The target was the head-tail joining protein from Sphingobium.

Target sequence: MGLPTAGLATIHRTMADPIIYTGAGVAEKPITGIHSDVPADTFTGAGATARHVSFEIQYVDLPGTPAKGDLIVHSTGRWAVIDRGKDDSVGAWILSVAAA

Starting minibinder sequence: VKKALKKALKKKYWRQTISLFSEIVDIMPDKKDQKLLKKLFKEAKKKAKSAEELAKAAINIVKKVAPGSMPPELYRKTLFWLKTFYYKIKKSN

Predicted structure:
Amino acid sequence: MGLPTAGLATIHRTMADPIIYTGAGVAEKPITGIHSDVPADTFTGAGATARHVSFEIQYVDLPGTPAKGDLIVHSTGRWAVIDRGKDDSVGAWILSVAAA
Amino acid sequence: VKKALKKALKKKYWRQTISLFSEIVDIMPDKKDQKLLKKLFKEAKKKAKSAEELAKAAINIVKKVAPGSMPPELYRKTLFWLKTFYYKIKKSN
């Protein structure tokens, strides 16, 4: 809970890719999200979680709550949200996705 | 034209790696550990030949310094950000 808000915005801006989001009260909204597609063995703390693709999206970039079935268009393809998580310490939704 | 775009992208990744690490230093709770991170990263910048090497070095530096200094949740998130960025650079090569 101690991270400064300005530092979080800079990290997001550095890492995030452009995406187009549909859901959470918007249709085809251009925003940014951190795309992650790393091998599961890189994240030993994930337990039995299989390798998956995720997007980290700042709370402030969406007016509502993401839900399963929301659509993300990214340079890697079209993705549907299959699981919604969040990380309040960084103020972001952690969205697991599958190819749509 | 494509070679010029790839060269610009490599320079962009180099600058972004530096920026990301600078933010990680700022979130380190202990001032002595901030100074150690800065010192080790300065040395890594002199040795690294690419953004990929620099990002890998950044991961190793955080693994060396952050345990015992950062709360476990913050440490895991910091490593996640650096690894995500490292693989992004790797896939772009």
């Amino acid at each position: 809970m101690g991270l400064p808000t300005a530092g979080l915005a800079t990290i997001h801006r550095t890492m995030a890719d452009p995406i187009i989001y549909t859901g959470a009260g918007v249709a085809e909204k251009p925003i940014t999200g951190i795309h992650s597609d790393v091998p599961a063995d890189t994240f030993t703390g994930a337990g039995a979680t299989a390798r998956h693709v995720s997007f980290e999206i700042q709370y402030v970039d969406l007016p509502g709550t993401p839900a399963k079935g929301d659509l993300i268009v990214h340079s890697t393809g079209r993705w549907a949200v299959i699981d919604r998580g969040k990380d309040d310490s960084v103020g972001a939704w952690i969205l697991s996705v599958a190819a749509a | 034209v494509k070679k010029a775009l790839k060269k610009a992208l490599k320079k962009k990744y180099w600058r972004q790696t530096i920026s990301l690490f600078s933010e990680i230093v700022d979130i380190m709770p202990d001032k002595k550990d901030q100074k150690l991170l800065k010192k080790l990263f300065k040395e890594a910048k002199k040795k690294a030949k690419s953004a990929e090497e620099l990002a890998k070095a950044a991961i190793n530096i955080v693994k060396k310094v952050a345990p015992g200094s950062m709360p476990p949740e913050l440490y895991r998130k910091t490593l996640f950000w650096l690894k995500t960025f490292y693989y992004k650079i790797k896939k772009s090569n």

All structures and effects on binding described here were computed, not measured.

## Variant 1: E23Q and F80L

The binder mutations E23Q in helix 1 and F80L in helix 4 were predicted to be tolerated, and the starting design remained the parent. Q23 lay against target T10 and I11 as the glutamate had, suggesting that this contact needed no charge. Position 80 traded target S36 for F43, while binder Q16 and I27 lost their packing against target T14 and L3, respectively.

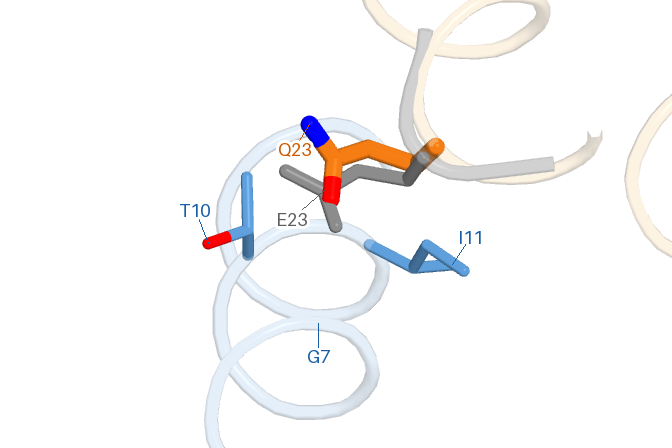
E23Q is shown with the old side chain in gray, the new one in orange and target G7, T10 and I11 in blue. Only one of the repeated predictions is pictured each time, with dashes for its possible hydrogen bonds; the discussion ignores those that don't recur across predictions.

## Variant 2: E23Q and K83N

Pairing E23Q with K83N in helix 4 was predicted to be neutral, so the parent stayed. Q23 again met target T10 and I11. The shorter N83 still touched target T42 but lacked the lysine's hydrogen bond to its backbone, a bond that therefore seemed dispensable.

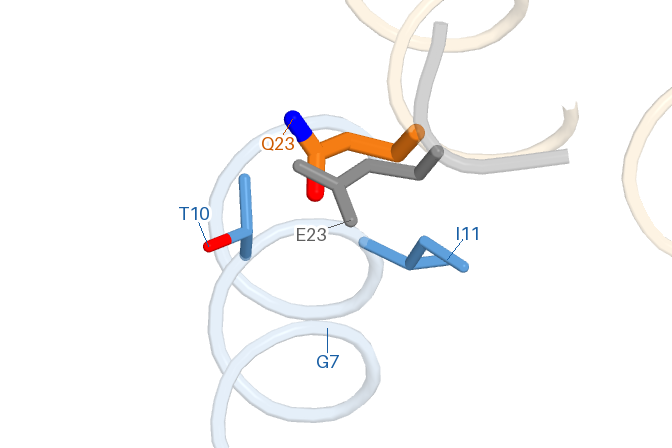
E23Q is shown beside target G7, T10 and I11.

## Variant 3: E23G and W81L

E23G with W81L in helix 4 was predicted to be advantageous and became the parent. G23 only grazed target G7, T10 and I11, while L81 kept the tryptophan's contact with target M15 and exchanged I11 and V90 for I34. Binder S19 gained a hydrogen bond to target T14, and I27 shifted from target L3 to P4 and G7, although K88 lost its bond to the target M15 backbone. Removing the side chain at 23 may have let helix 1 settle better against the target, but neither mutation was tested alone.

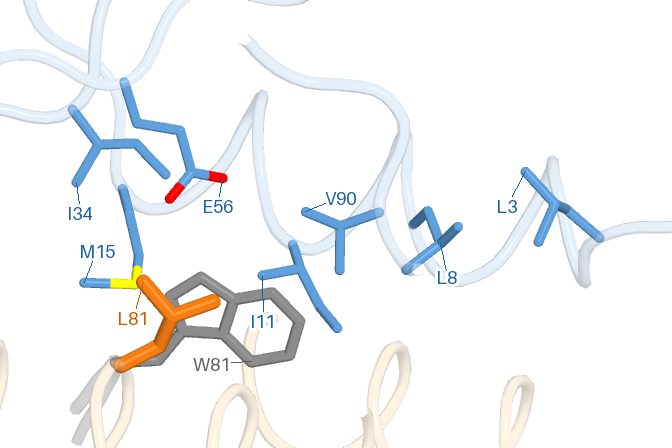
W81L is shown among target residues including I11, M15, I34 and V90.

## Variant 4: K91R

K91R, in helix 4, was predicted to be tolerated and was not carried forward. Both side chains hydrogen-bonded to the backbone of target D37. Arginine also rested against that residue, with no evident benefit.

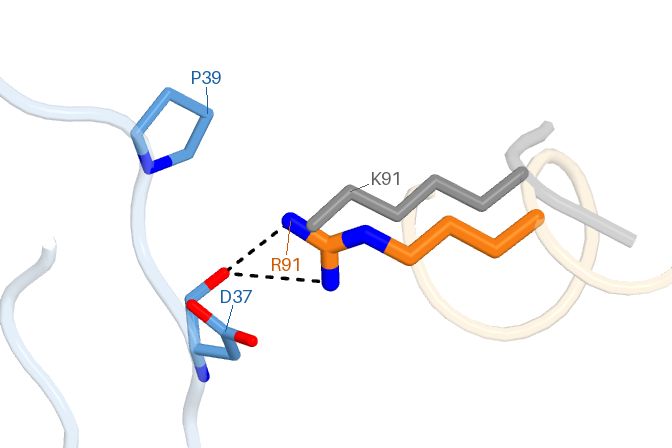
K91R is shown with target D37 and P39.

## Variant 5: I27L and L81W

The combination of I27L in helix 1 and the reversion L81W was predicted to be advantageous, and both mutations entered the parent. L27 covered the same target residues as isoleucine: P4, G7, L8 and I11. W81 gave up target I34 but reached I11 and V90 as well as M15, and hydrogen-bonded to target E56. Binder D26 also came to rest on target G7.

Tryptophan offers a broad nonpolar face and a ring NH, a plausible match for a hydrophobic patch bordered by a carboxylate. Its share of the gain could not be separated from that of L27.

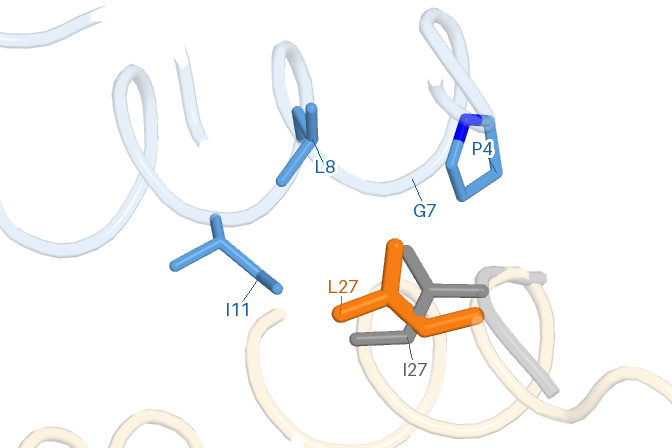
I27L is shown against target P4, G7, L8 and I11.

## Variant 6: G23L and W81I

G23L together with W81I was predicted to be severely damaging and was set aside. No reliable binding arrangement emerged, so there were no new contacts to inspect. Judging from the parent, leucine may have crowded target G7, T10 and I11, and isoleucine could not have supplied the tryptophan's hydrogen bond to target E56. Since leucine had been accommodated at 81, loss of the ring alone seemed an incomplete explanation.

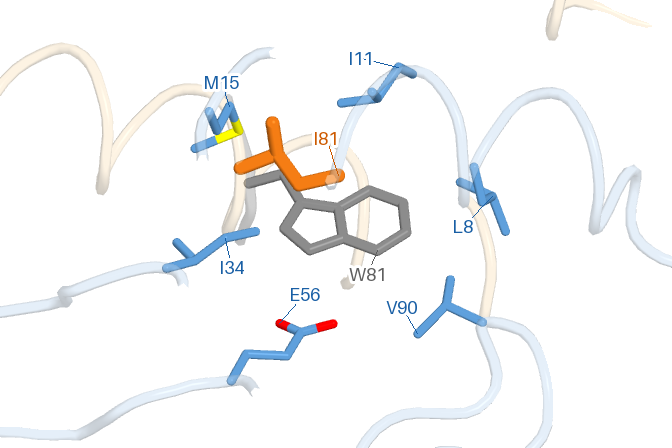
W81I is shown with target residues including I11, M15, E56 and V90.

## Variant 7: F85M

On its own, F85M in helix 4 was predicted to be advantageous, and it joined the parent. Phenylalanine had made only glancing contact with target M15, whereas methionine packed against it. Binder L74 also regained contact with target L3. The flexible, unbranched side chain probably fitted against M15 in a way the rigid ring could not.

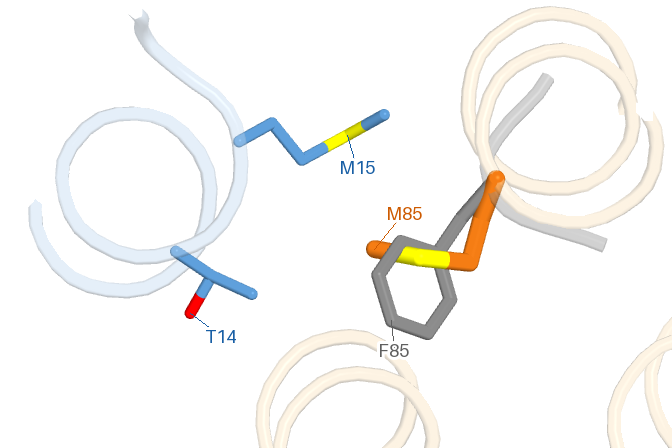
F85M is shown next to target T14 and M15.

## Variant 8: L20A and G23A

Two helix 1 mutations, L20A and G23A, were predicted to be strongly damaging and were dropped. L20 had packed against target I11 and M15, but A20 merely brushed I11 and T14. A23 now pressed on target G7, T10 and I11, while binder S19 lost its packing with target T14, and D26 and L27 lost theirs with target G7. Lost hydrophobic contact at 20, a methyl group at 23 propping the helices apart, or both could have been responsible.

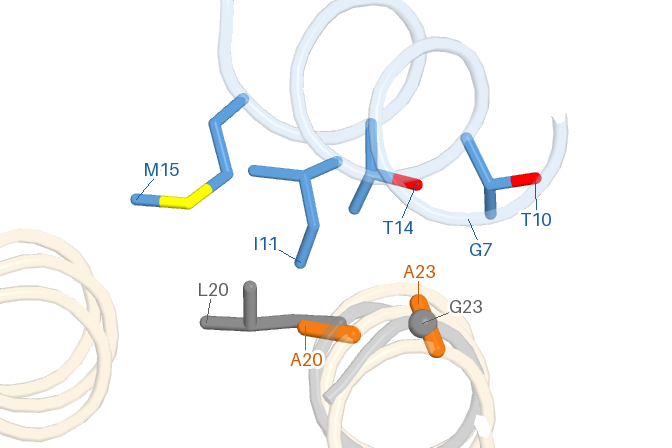
G23A and L20A are shown facing target G7, T10, I11, T14 and M15.

## Variant 9: D26W and T84S

D26W in helix 1 with T84S in helix 4 was predicted to be damaging, leaving the parent unchanged. Despite its bulk, W26 touched only target G7, as aspartate had. S84 kept the hydrogen bond to target S36 but lost the threonine's packing against M15 and S36. Binder M85 also lost contact with target M15, and K91 its bond to the target D37 backbone. The threonine methyl may have helped enclose M15, though a cost from W26 could not be excluded.

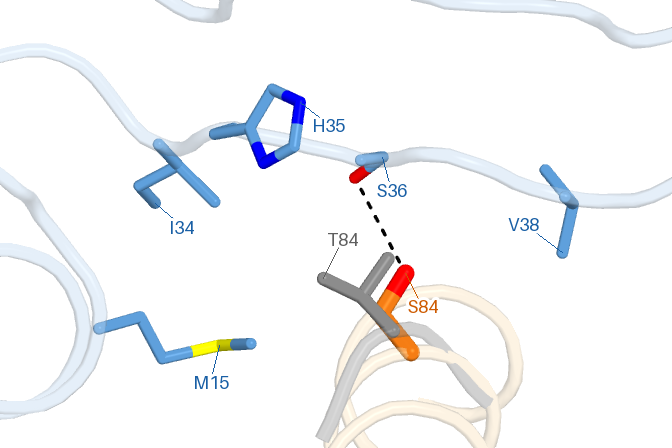
T84S is shown with target M15, I34, H35, S36 and V38.

## Variant 10: D26G and L27H

Mutating neighbouring residues, D26G and L27H, was predicted to be highly damaging, and neither change was kept. G26 scarcely reached target P4 and G7, where aspartate had rested on G7. Of the leucine's contacts with target P4, G7, L8 and I11, H27 retained only L8. A polar ring probably suited this nonpolar surface poorly, and glycine may also have loosened the binder helix.

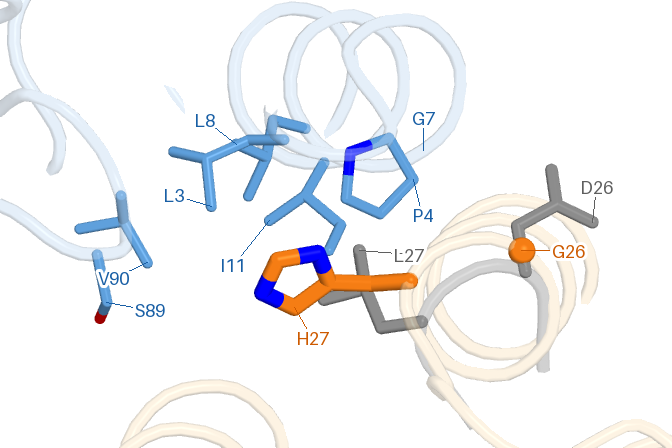
L27H and D26G are shown near target residues including P4, G7, L8 and I11.

## Variant 11: K77H and K91R

K77H and K91R, both in helix 4, were together predicted to be advantageous, giving a new parent. K77 had formed a salt bridge with target E56. H77 instead hydrogen-bonded to target E56 and D87 and packed against both of them and V90. R91 preserved the lysine's backbone hydrogen bond and salt bridge with target D37 and added packing there, though it sat near the positive charge of target R51. Binder L27 lost contact with target P4.

K91R alone had been neutral in an earlier parent, so the histidine, whose ring can both hydrogen-bond and pack, was the likelier source of the gain.

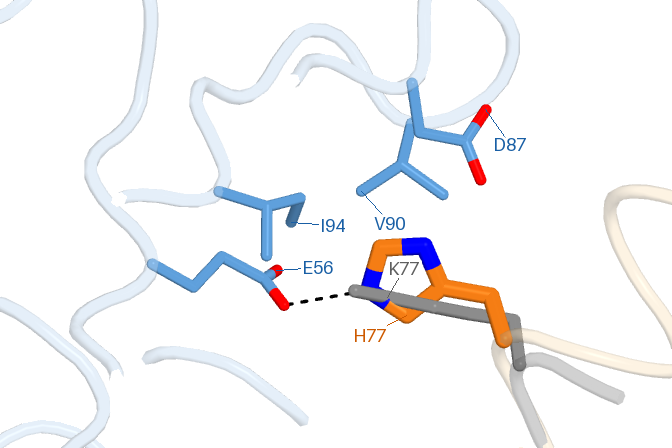
K77H is shown among target E56, D87, V90 and I94.

## Variant 12: S19Q and H77G

S19Q in helix 1 combined with H77G was predicted to be damaging and was not adopted. Q19 still lay against target T14 but lacked the serine's hydrogen bond. G77 held none of the histidine's contacts with target E56, D87 and V90. Both helices thus lost polar interactions, and either loss could have mattered.

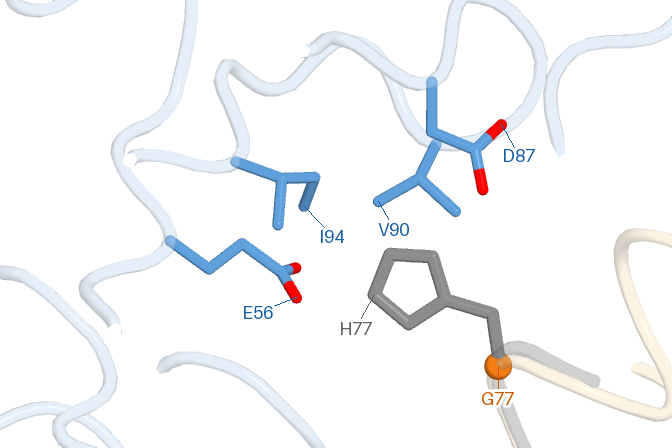
H77G is shown with target E56, D87, V90 and I94.

## Variant 13: D26N and E73D

The conservative pair D26N and E73D was predicted to be tolerated, and the parent was retained. N26 only skimmed target P4 and G7 in place of the aspartate's firmer contact with G7. In helix 4, D73 lost the glutamate's packing against target D87 but kept a negative charge near it, so any repulsion probably persisted.

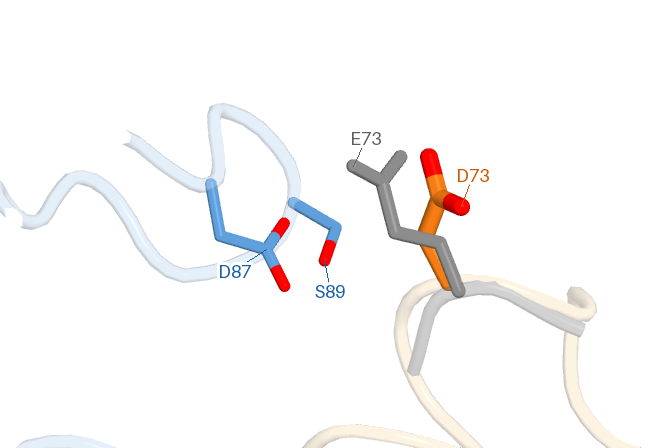
E73D is shown beside target D87 and S89.

## Variant 14: D26E and R91G

D26E with R91G was predicted to be neutral and did not replace the parent. E26 stayed against target G7 and added a hydrogen bond to its backbone. G91 gave up every interaction with target D37, but also removed the positive charge near target R51. Either position 91 contributed little overall, or the gains and losses cancelled.

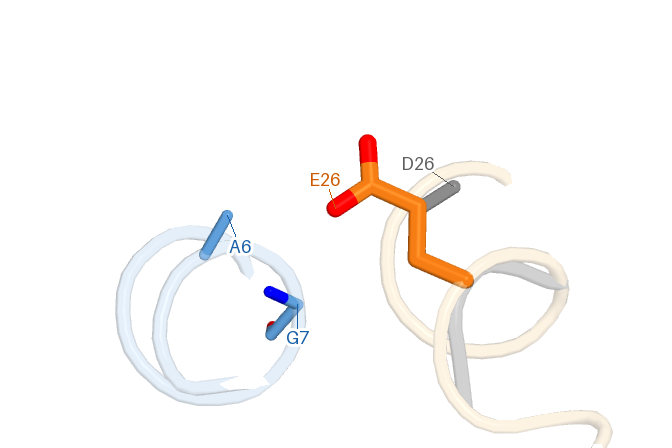
D26E is shown next to target A6 and G7.

## Variant 15: D26S

The single mutation D26S was predicted to be tolerated, with no change of parent. Serine made only marginal contact with target P4 and G7, suggesting that the aspartate's charge and its packing against G7 mattered little.

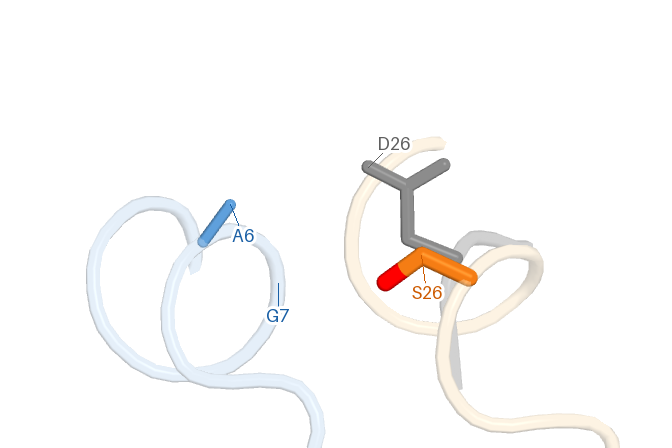
D26S is shown with target A6 and G7.

## Variant 16: F80S

F80S was predicted to be tolerated and was not taken forward. Phenylalanine had lain across target S36 and V38, whereas serine made no lasting contact. Binder R91 was also no longer close to target R51, but the contacts did not clearly explain why losing the ring cost so little.

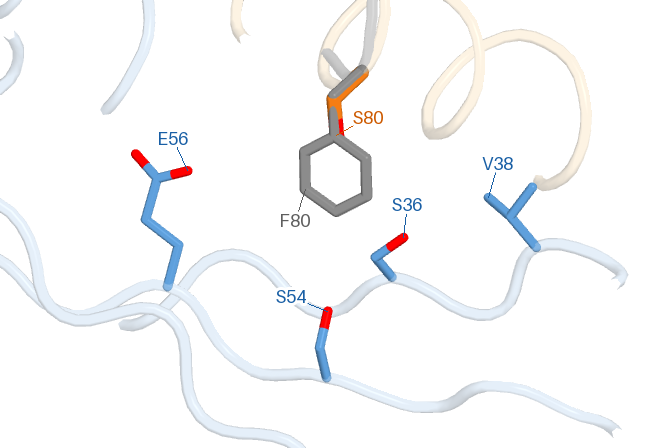
F80S is shown with target S36, V38, S54 and E56.

## Variant 17: E73W and T84N

Introducing E73W and T84N was predicted to be severely damaging, so the parent stood. W73 removed the negative charge near target D87 and leaned on S89 instead. N84 still touched target M15 and S36, but its hydrogen bond went to the H35 backbone rather than to S36, and binder W81 lost contact with target M15. The polar amide may have disturbed the nonpolar cluster around M15, although the bulky W73 could also have been responsible.

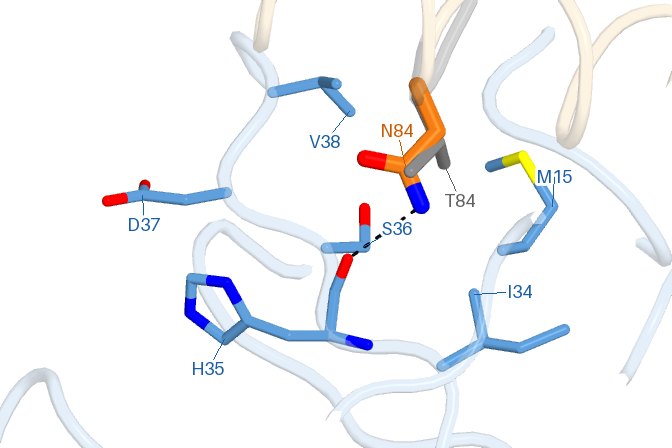
T84N is shown among target residues including M15, H35 and S36.

## The best design and the target's preferences

Variant 11 was the best overall and was predicted to bind far better than the start. It carried E23G, I27L, K77H, F85M and K91R, with the original W81 restored.

Final sequence: VKKALKKALKKKYWRQTISLFSGIVDLMPDKKDQKLLKKLFKEAKKKAKSAEELAKAAINIVKKVAPGSMPPELYRHTLFWLKTMYYKIKRSN

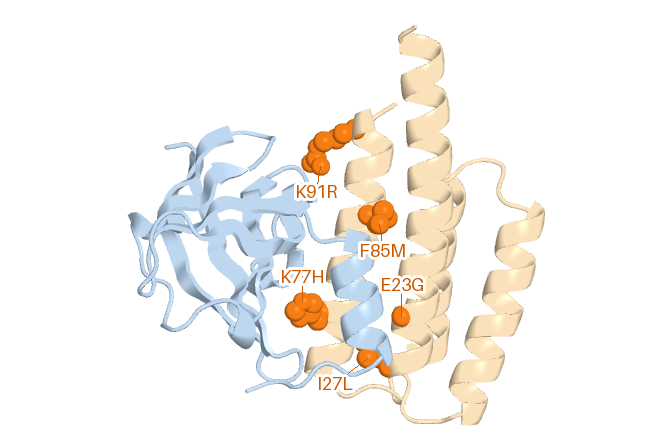
The final complex is shown with the target in pale blue, the binder in pale orange and the side chains that differ from the start as orange spheres.

The predictions favored nonpolar coverage of target L8, I11 and M15, supplied by binder L20 and L27 in helix 1 and W81, T84 and M85 in helix 4. Flexible methionine was preferred to phenylalanine at 85, the only gain isolated by a single mutation. The other preferences were inferred from paired changes. Opposite target G7, T10 and I11, glycine appeared to suit binder position 23 best, although glutamate and glutamine were accommodated in the starting background.

Around this core, the favored side chains combined packing with hydrogen bonds: binder S19 to target T14, H77 to target E56 and D87, W81 to target E56, and T84 to target S36. Binder Q16 and Y87 also made contacts but were never varied. Positions 26, 80, 83 and 91 each accepted substitutions with little predicted effect and looked the freest to change.

The changes to avoid, each seen within a pair predicted to be damaging, were alanine or leucine at 23, a small residue at 20, a polar ring at 27, isoleucine at 81, serine or asparagine at 84, and loss of the hydrogen bonds at 19 and 77. Glycine or tryptophan at 26 and tryptophan at 73 remained suspect for the same reason. Above all, the predictions favored a close-fitting helix 1 and unbroken nonpolar packing around target I11 and M15.